# Side-chain edits to a minibinder against an ESAT-6-like protein

Target, an ESAT-6-like protein from Eubacteriales (possibly one domain of it): MADLINVTPEKLKATASSFQQAGKDVKKTTSDMLQLVRGISSSIWSGEASSIYLGKFNGLDADIAKMCKMIEEESQHLTTIAQEYQLAEEQNKQVAATLKNNVIA

Starting binder, 87 residues in three helices: MSDEEEKEYKKVVKKLKKYEKKDKKSIGKMIKKLDESGVDDPITKRGLQYFAKPMEAFVKMISNPENPDNEEEFEELLDELKELLNQ

Predicted complex (target, then binder):
């Protein structure tokens, strides 16, 4: 929460939404890349390269899945922070309204 | 490799480079938005920065399959990613 100067709940929500959408775009594009590689390994890379690429592909596939999961988790984290900030701002409005009308309760 | 196989290989490599560029652009947007938010999340930023590296190296490796330096570079970046993800 450090460096939230000039951040509004609306800005943070927009950032969280943009982050989530970009994460979904990365997941889809990366999946399309892996599907493309999966579809060409036997016919185009016949011979010596095919088995090496399949091995590298399997390692890459697993780690990309973990990276996409990490991205999704951080998208949810940013969404949660935005919601918490909005709640705190609403509570501050309620406290301010109480101060205008009477002594702090 | 036949002429037809080489033509199809170059077409696939072109598509892969397009996808990799698209990922890099989306990752760049994510990093920019995180910076603009003021939220200090160095783990997410580091993960995003590392996401682009093994993908770029993978595309480079399959684009130039005869160069063993590309395979070695990919393996190194993949190992670094695994260490990051197991934090």

The site is mostly helical. It combines hydrophobic target residues, such as Phe19, Val26, Met33, Leu60 and Met67, with charged ones, including Lys56, Asp63 and Glu74. All structures and effects described here are model predictions, untested by experiment. Each step edits the best design so far, called the reference, and is compared with it.

## Helices 1 and 3 and the target's nonpolar surface

Step 1 makes S26I, replacing a binder serine that only grazes target Ala22, Asp25 and Val26. If this edit were made, binding would probably be little changed. Ile26 rests against Ala22, while binder Asp23 loses its hydrogen bond to target Thr30, so small gains and losses may cancel. The starting design remains the reference.

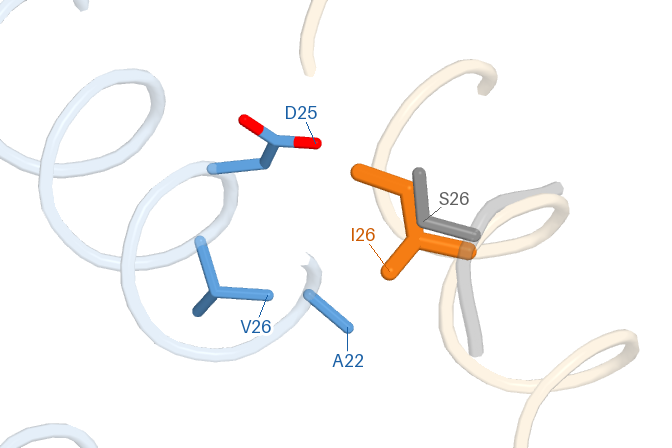
S26I near target Ala22, Asp25 and Val26, with the old side chain gray, the new one orange and target residues blue. Each close-up shows one of several predicted models, with close polar atoms joined by dashes; some don't hold up in repeat predictions, and the text doesn't count them.

Step 2 makes L81F in helix 3, where the leucine lies just within reach of target Asp63. With L81F, predicted binding comes out about equal to that of the reference. The ring reaches target Leu60, Asp63 and Met67, but binder Met55 loses target Ile64, suggesting that packing is merely redistributed. The edit is dropped.

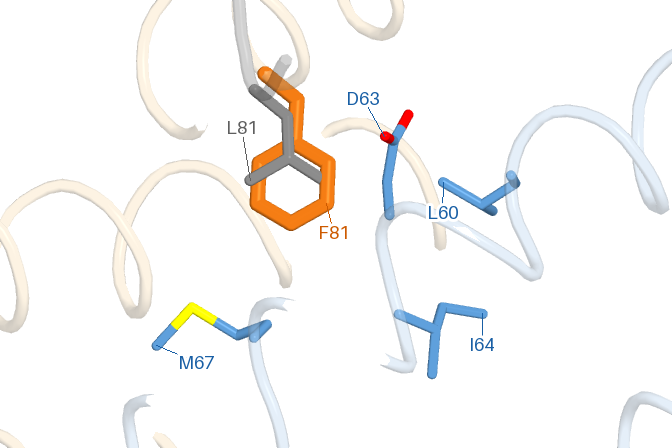
L81F with target Leu60, Asp63, Ile64 and Met67.

Step 3 makes D23L. The binder aspartate lies against target Thr29 and hydrogen-bonds to Thr30. In the D23L variant, the modelled interaction is strengthened. Leu23 packs against target Val26 and Thr30. Covering their methyl groups with a nonpolar side chain, and sparing a carboxylate the loss of its water, plausibly outweighs the hydrogen bond. This variant becomes the reference.

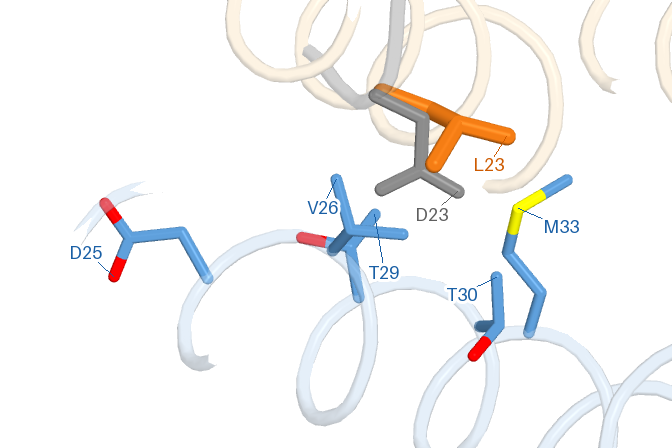
D23L with target Val26, Thr29, Thr30 and Met33.

Step 4 pairs E66S, at a binder loop position with no lasting target contact, with F74Y, whose phenylalanine touches target Lys56 and Leu60. The variant is predicted to leave the binder just as able to bind. Ser66 stays clear of the target, while Tyr74 keeps both contacts and hydrogen-bonds to the Lys56 backbone. That bond may only replace one made with water. Neither edit is kept.

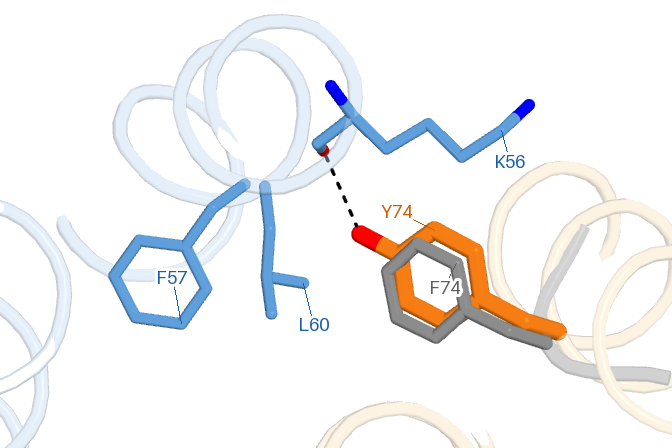
F74Y with target Lys56, Phe57 and Leu60.

## The surface around target Val26 and Met33

Step 5 combines L23E and M55N. Binder Leu23 covers target Val26 and Thr30, and Met55, in helix 2, contacts Met33, Leu60 and Ile64. Once both edits are in the sequence, predicted affinity is far lower. Glu23 retains only Val26, and the short Asn55 hardly reaches the target. Both put polar groups against largely nonpolar surface, a likely cause, although their shares cannot be separated. The reference stands.

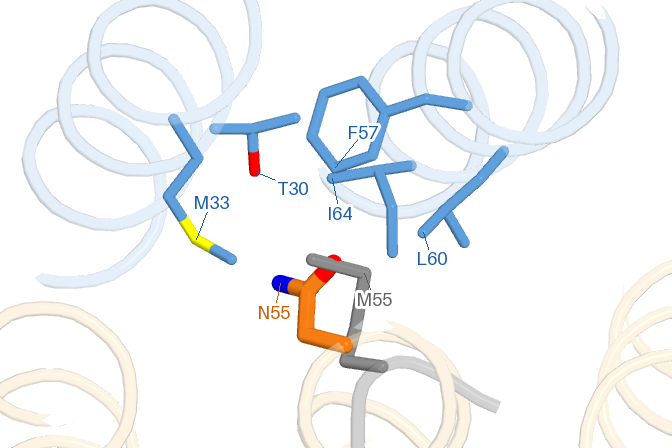
M55N with target Thr30, Met33, Phe57, Leu60 and Ile64.

Step 6 makes Y19K, replacing a binder tyrosine that spans target Thr29, Asp32, Met33 and Leu36. If this edit were made, binding would probably stay much the same. Lys19 gives up Leu36, keeps the other contacts and forms a salt bridge with Asp32. The charge pair may compensate for the ring's packing. Tyr19 is retained.

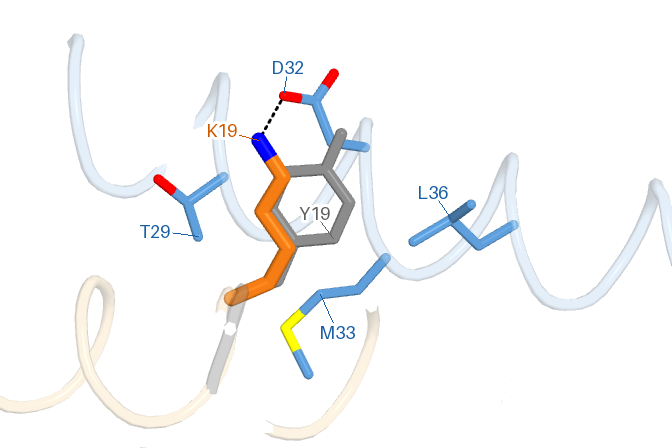
Y19K with target Thr29, Asp32, Met33 and Leu36.

Step 7 combines Y19F, at that same tyrosine, with M30F, whose methionine nestles among target Phe19, Ala22, Gly23, Val26 and Ile71. With these edits, computed binding comes out much weaker than for the reference. Binder Phe19 keeps the tyrosine's contacts, whereas Phe30 loses Gly23 and Val26, and binder Phe51 also leaves Val26. A rigid ring may fit poorly where flexible methionine sat, though no variant tests M30F alone. Both edits are discarded.

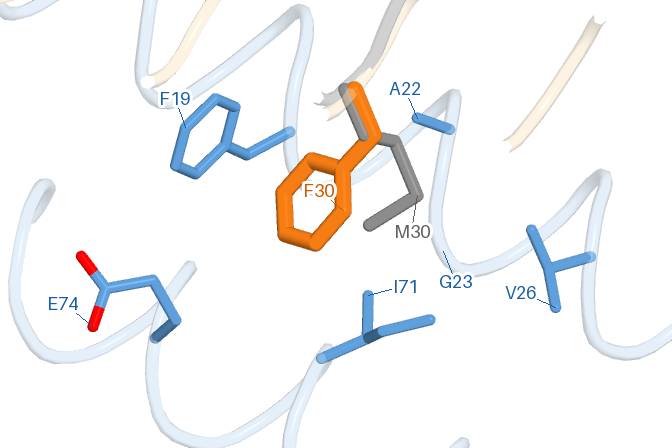
M30F with target Phe19, Ala22, Gly23, Val26 and Ile71.

## The margins of the site

Step 8 pairs G38M, in a binder loop skimming target Asp3 and Leu4, with E75Q, whose glutamate forms a salt bridge with target Lys56. In this variant, the modelled interaction is preserved. Met38 meets Leu4, and Gln75 makes a hydrogen bond to Lys56 in place of the bridge. Either both changes are minor or they offset each other. Neither is carried forward.

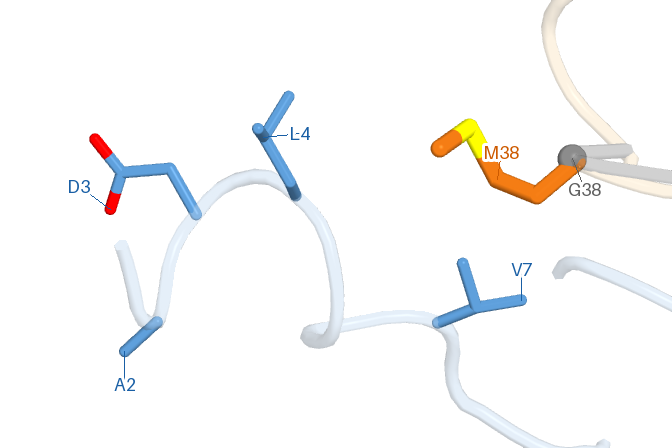
G38M with target Ala2, Asp3, Leu4 and Val7.

Step 9 makes E5Q, E20D and L85F. Binder Glu5 hydrogen-bonds to target Ser43 and touches Ile44, Glu20 brushes Met33, and Leu85 contacts Lys66, Met67 and Met70. The variant is expected to leave the binder about as able to bind as before. Phe85 adds Asp63, but Gln5 loses the hydrogen bond, Asp20 stays marginal, and binder Phe51 and Met55 lose target Val26 and Ile64, respectively. These changes may balance, and the reference is unchanged.

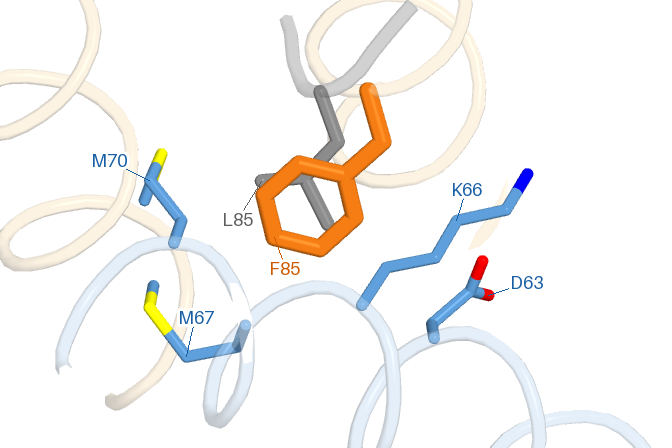
L85F with target Asp63, Lys66, Met67 and Met70.

Step 10 makes I43L, at a helix 2 residue in faint contact with target Met70. Once I43L is in the sequence, predicted affinity is essentially unchanged. Leucine comes no nearer to a firm contact, so exchanging these isomers probably alters little. Ile43 stays.

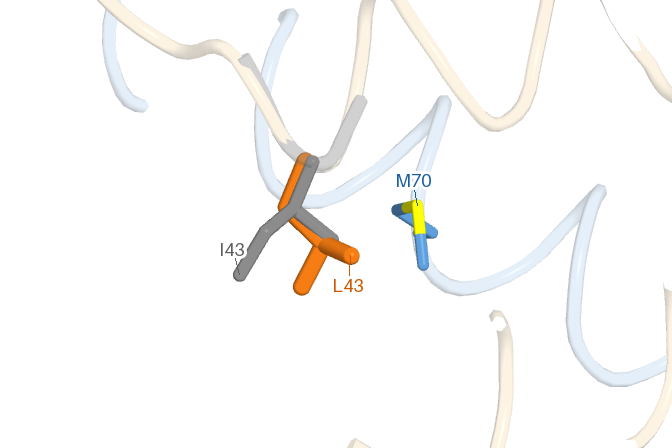
I43L beside target Met70.

Step 11 combines K33L and E75Y. Binder Lys33 lies along target Thr15, Ser18 and Phe19, and Glu75 pairs with Lys56. If both edits were made, binding would probably be unaffected. Leu33 covers the same residues as the lysine, and Tyr75 touches Lys56 without a salt bridge. A nonpolar gain could be masking an electrostatic loss, or both may be small. The pair is not adopted.

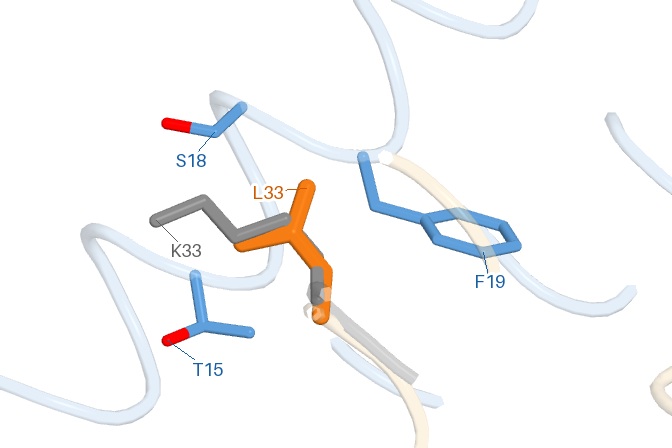
K33L with target Thr15, Ser18 and Phe19.

## Contacts toward the two ends of the interface

Step 12 makes L34Q, V39I and F58L. Binder Leu34 contacts target Phe19, Glu74 and Leu78; Val39 contacts Leu78 and Ile81; and Phe58 contacts Val37, Phe57 and Leu60. With these edits, predicted binding comes out weaker than for the reference. Gln34 trades its packing for a hydrogen bond to Glu74, Leu58 reaches only Phe57, and Ile39 keeps the valine's partners. Lost hydrophobic contact at binder position 34, 58 or both is the likely cause. All three are dropped.

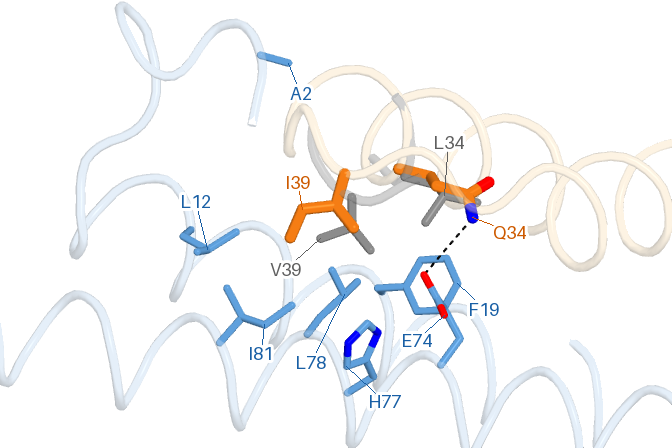
V39I and L34Q with target Phe19, Glu74, His77, Leu78 and Ile81.

Step 13 makes L16Y, F58Y and M61L. Binder Leu16 touches target Met33, Leu36 and Val37, Phe58 sits as just described, and Met61 touches Tyr53. In this variant, the computed interaction holds at about the same strength. Tyr16 adds Phe57 and Leu61 keeps Tyr53. Tyr58 exchanges Leu60 for Tyr53, to whose backbone it hydrogen-bonds. The region seems to accommodate these large side chains without net benefit, and the reference stands.

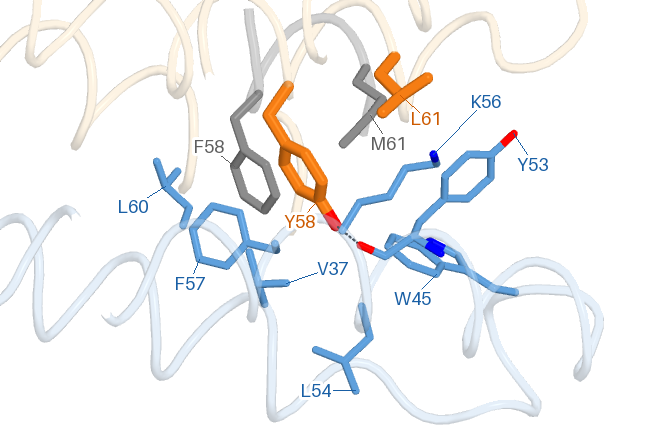
F58Y and M61L with target Val37, Tyr53, Phe57 and Leu60.

Step 14 makes E5Q alone, replacing the binder glutamate that contacts target Ser43 and Ile44. The variant is predicted to leave the binder equally able to bind. Gln5 only skims both residues, which suggests that the glutamate's hydrogen bond at this edge contributes little. Glu5 is retained.

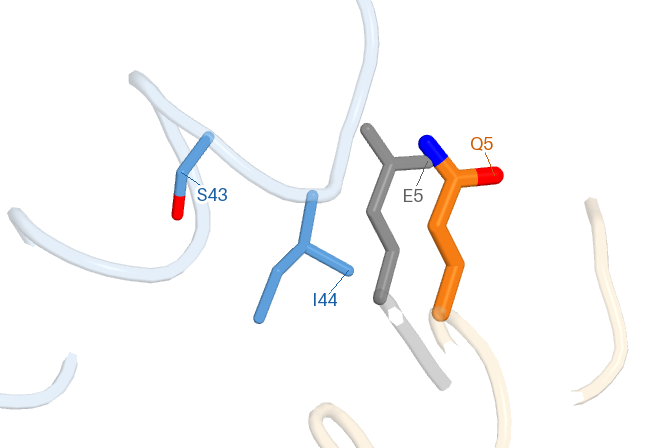
E5Q with target Ser43 and Ile44.

## Along helices 1, 2 and 3

Step 15 combines K33L, K82R and L85F. Binder Lys33 lies on target Thr15, Ser18 and Phe19, Lys82 on Asp63, and Leu85 on Lys66, Met67 and Met70. Once these edits are in the sequence, predicted affinity is higher. Leu33 keeps the lysine's contacts, Arg82 forms a salt bridge with Asp63, and Phe85 extends to Asp63 as well. The bridge is a plausible contributor, since K33L and L85F each appeared earlier in combinations with no net effect, but K82R is never isolated. All three enter the reference.

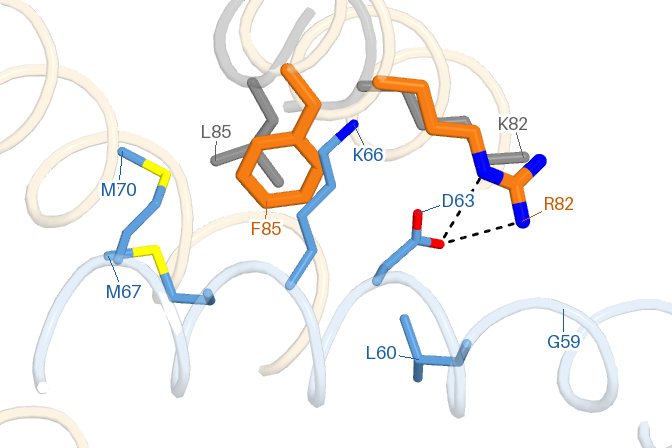
L85F and K82R with target Asp63, Lys66, Met67 and Met70.

Step 16 pairs S26I with I62V. Binder Ser26 still only grazes target Ala22, Asp25 and Val26, while Ile62 touches Tyr53. If both edits were made, binding would probably improve. Ile26 now packs against all three of its neighbors, Val62 shifts to target Val37, and binder Phe58 gains target Met33 and Leu34. Because S26I alone made little difference in step 1, the gain may depend on I62V or on intervening edits, such as the nearby D23L. This variant becomes the reference.

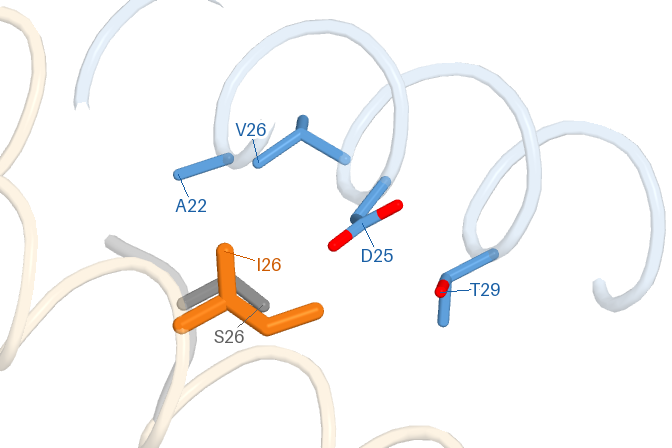
S26I with target Ala22, Asp25, Val26 and Thr29.

Step 17 makes E5R, Y9R and M61V. Binder Glu5 now barely reaches target Ser43, Tyr9 rests on Ile44, and Met61 on Tyr53. With these edits, computed binding comes out weaker than for the reference. Arg5 remains marginal, Arg9 keeps Ile44, and Val61 adds Trp45, so these contacts do not explain the decline. Placing a charge against Ile44, or a β-branched residue at helical position 61, might contribute. None of the edits is kept.

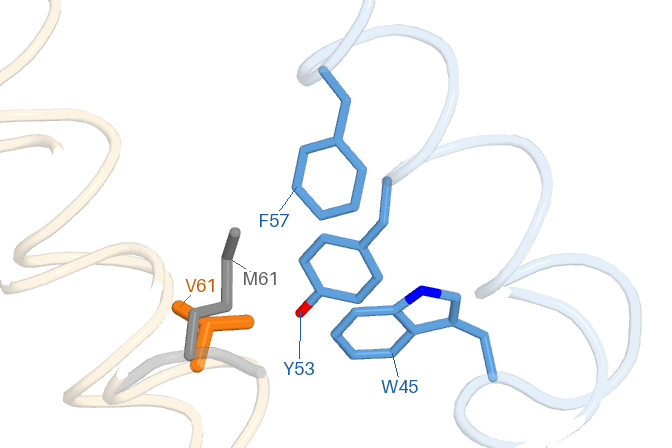
M61V with target Trp45, Tyr53 and Phe57.

## The assembled interface

The best design is that of step 16, carrying D23L, S26I, K33L, I62V, K82R and L85F. It is predicted to bind far better than the start, and its interface is modelled with confidence.

Its sequence: MSDEEEKEYKKVVKKLKKYEKKLKKIIGKMIKLLDESGVDDPITKRGLQYFAKPMEAFVKMVSNPENPDNEEEFEELLDELRELFNQ

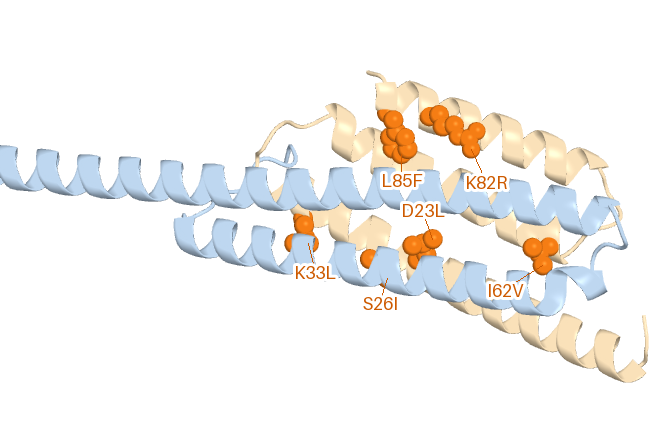
The whole final complex, with the target pale blue, the binder pale orange and side chains that differ from the start as orange spheres.

The predictions favor continuous nonpolar cover along this target. In binder helix 1, that means leucine at 23 against target Val26 and Thr30, the best-isolated gain, with methionine at 30 and leucine at 34 around target Phe19. In helix 2, they favor methionine at 55 and an aromatic residue at 58 over target Met33, Val37, Phe57 and Leu60. Binder Ile26, Leu33, Val62 and Phe85 help only as parts of combinations, so their individual worth is uncertain.

Charge appears best placed beside an opposite charge, as with binder Arg82 at target Asp63, or Glu71 and Glu75 at Lys56. Yet a new salt bridge or hydrogen bond does not guarantee a predicted gain, and binder positions 19, 43, 74 and 81 accept the replacements tried with little net effect.

The predictions argue against acidic residues at binder position 23. With less certainty, because the edits came in groups, they also disfavor polar residues at 34 and 55, a rigid ring at 30, a smaller side chain at 58, and arginines at 5 and 9 together with valine at 61.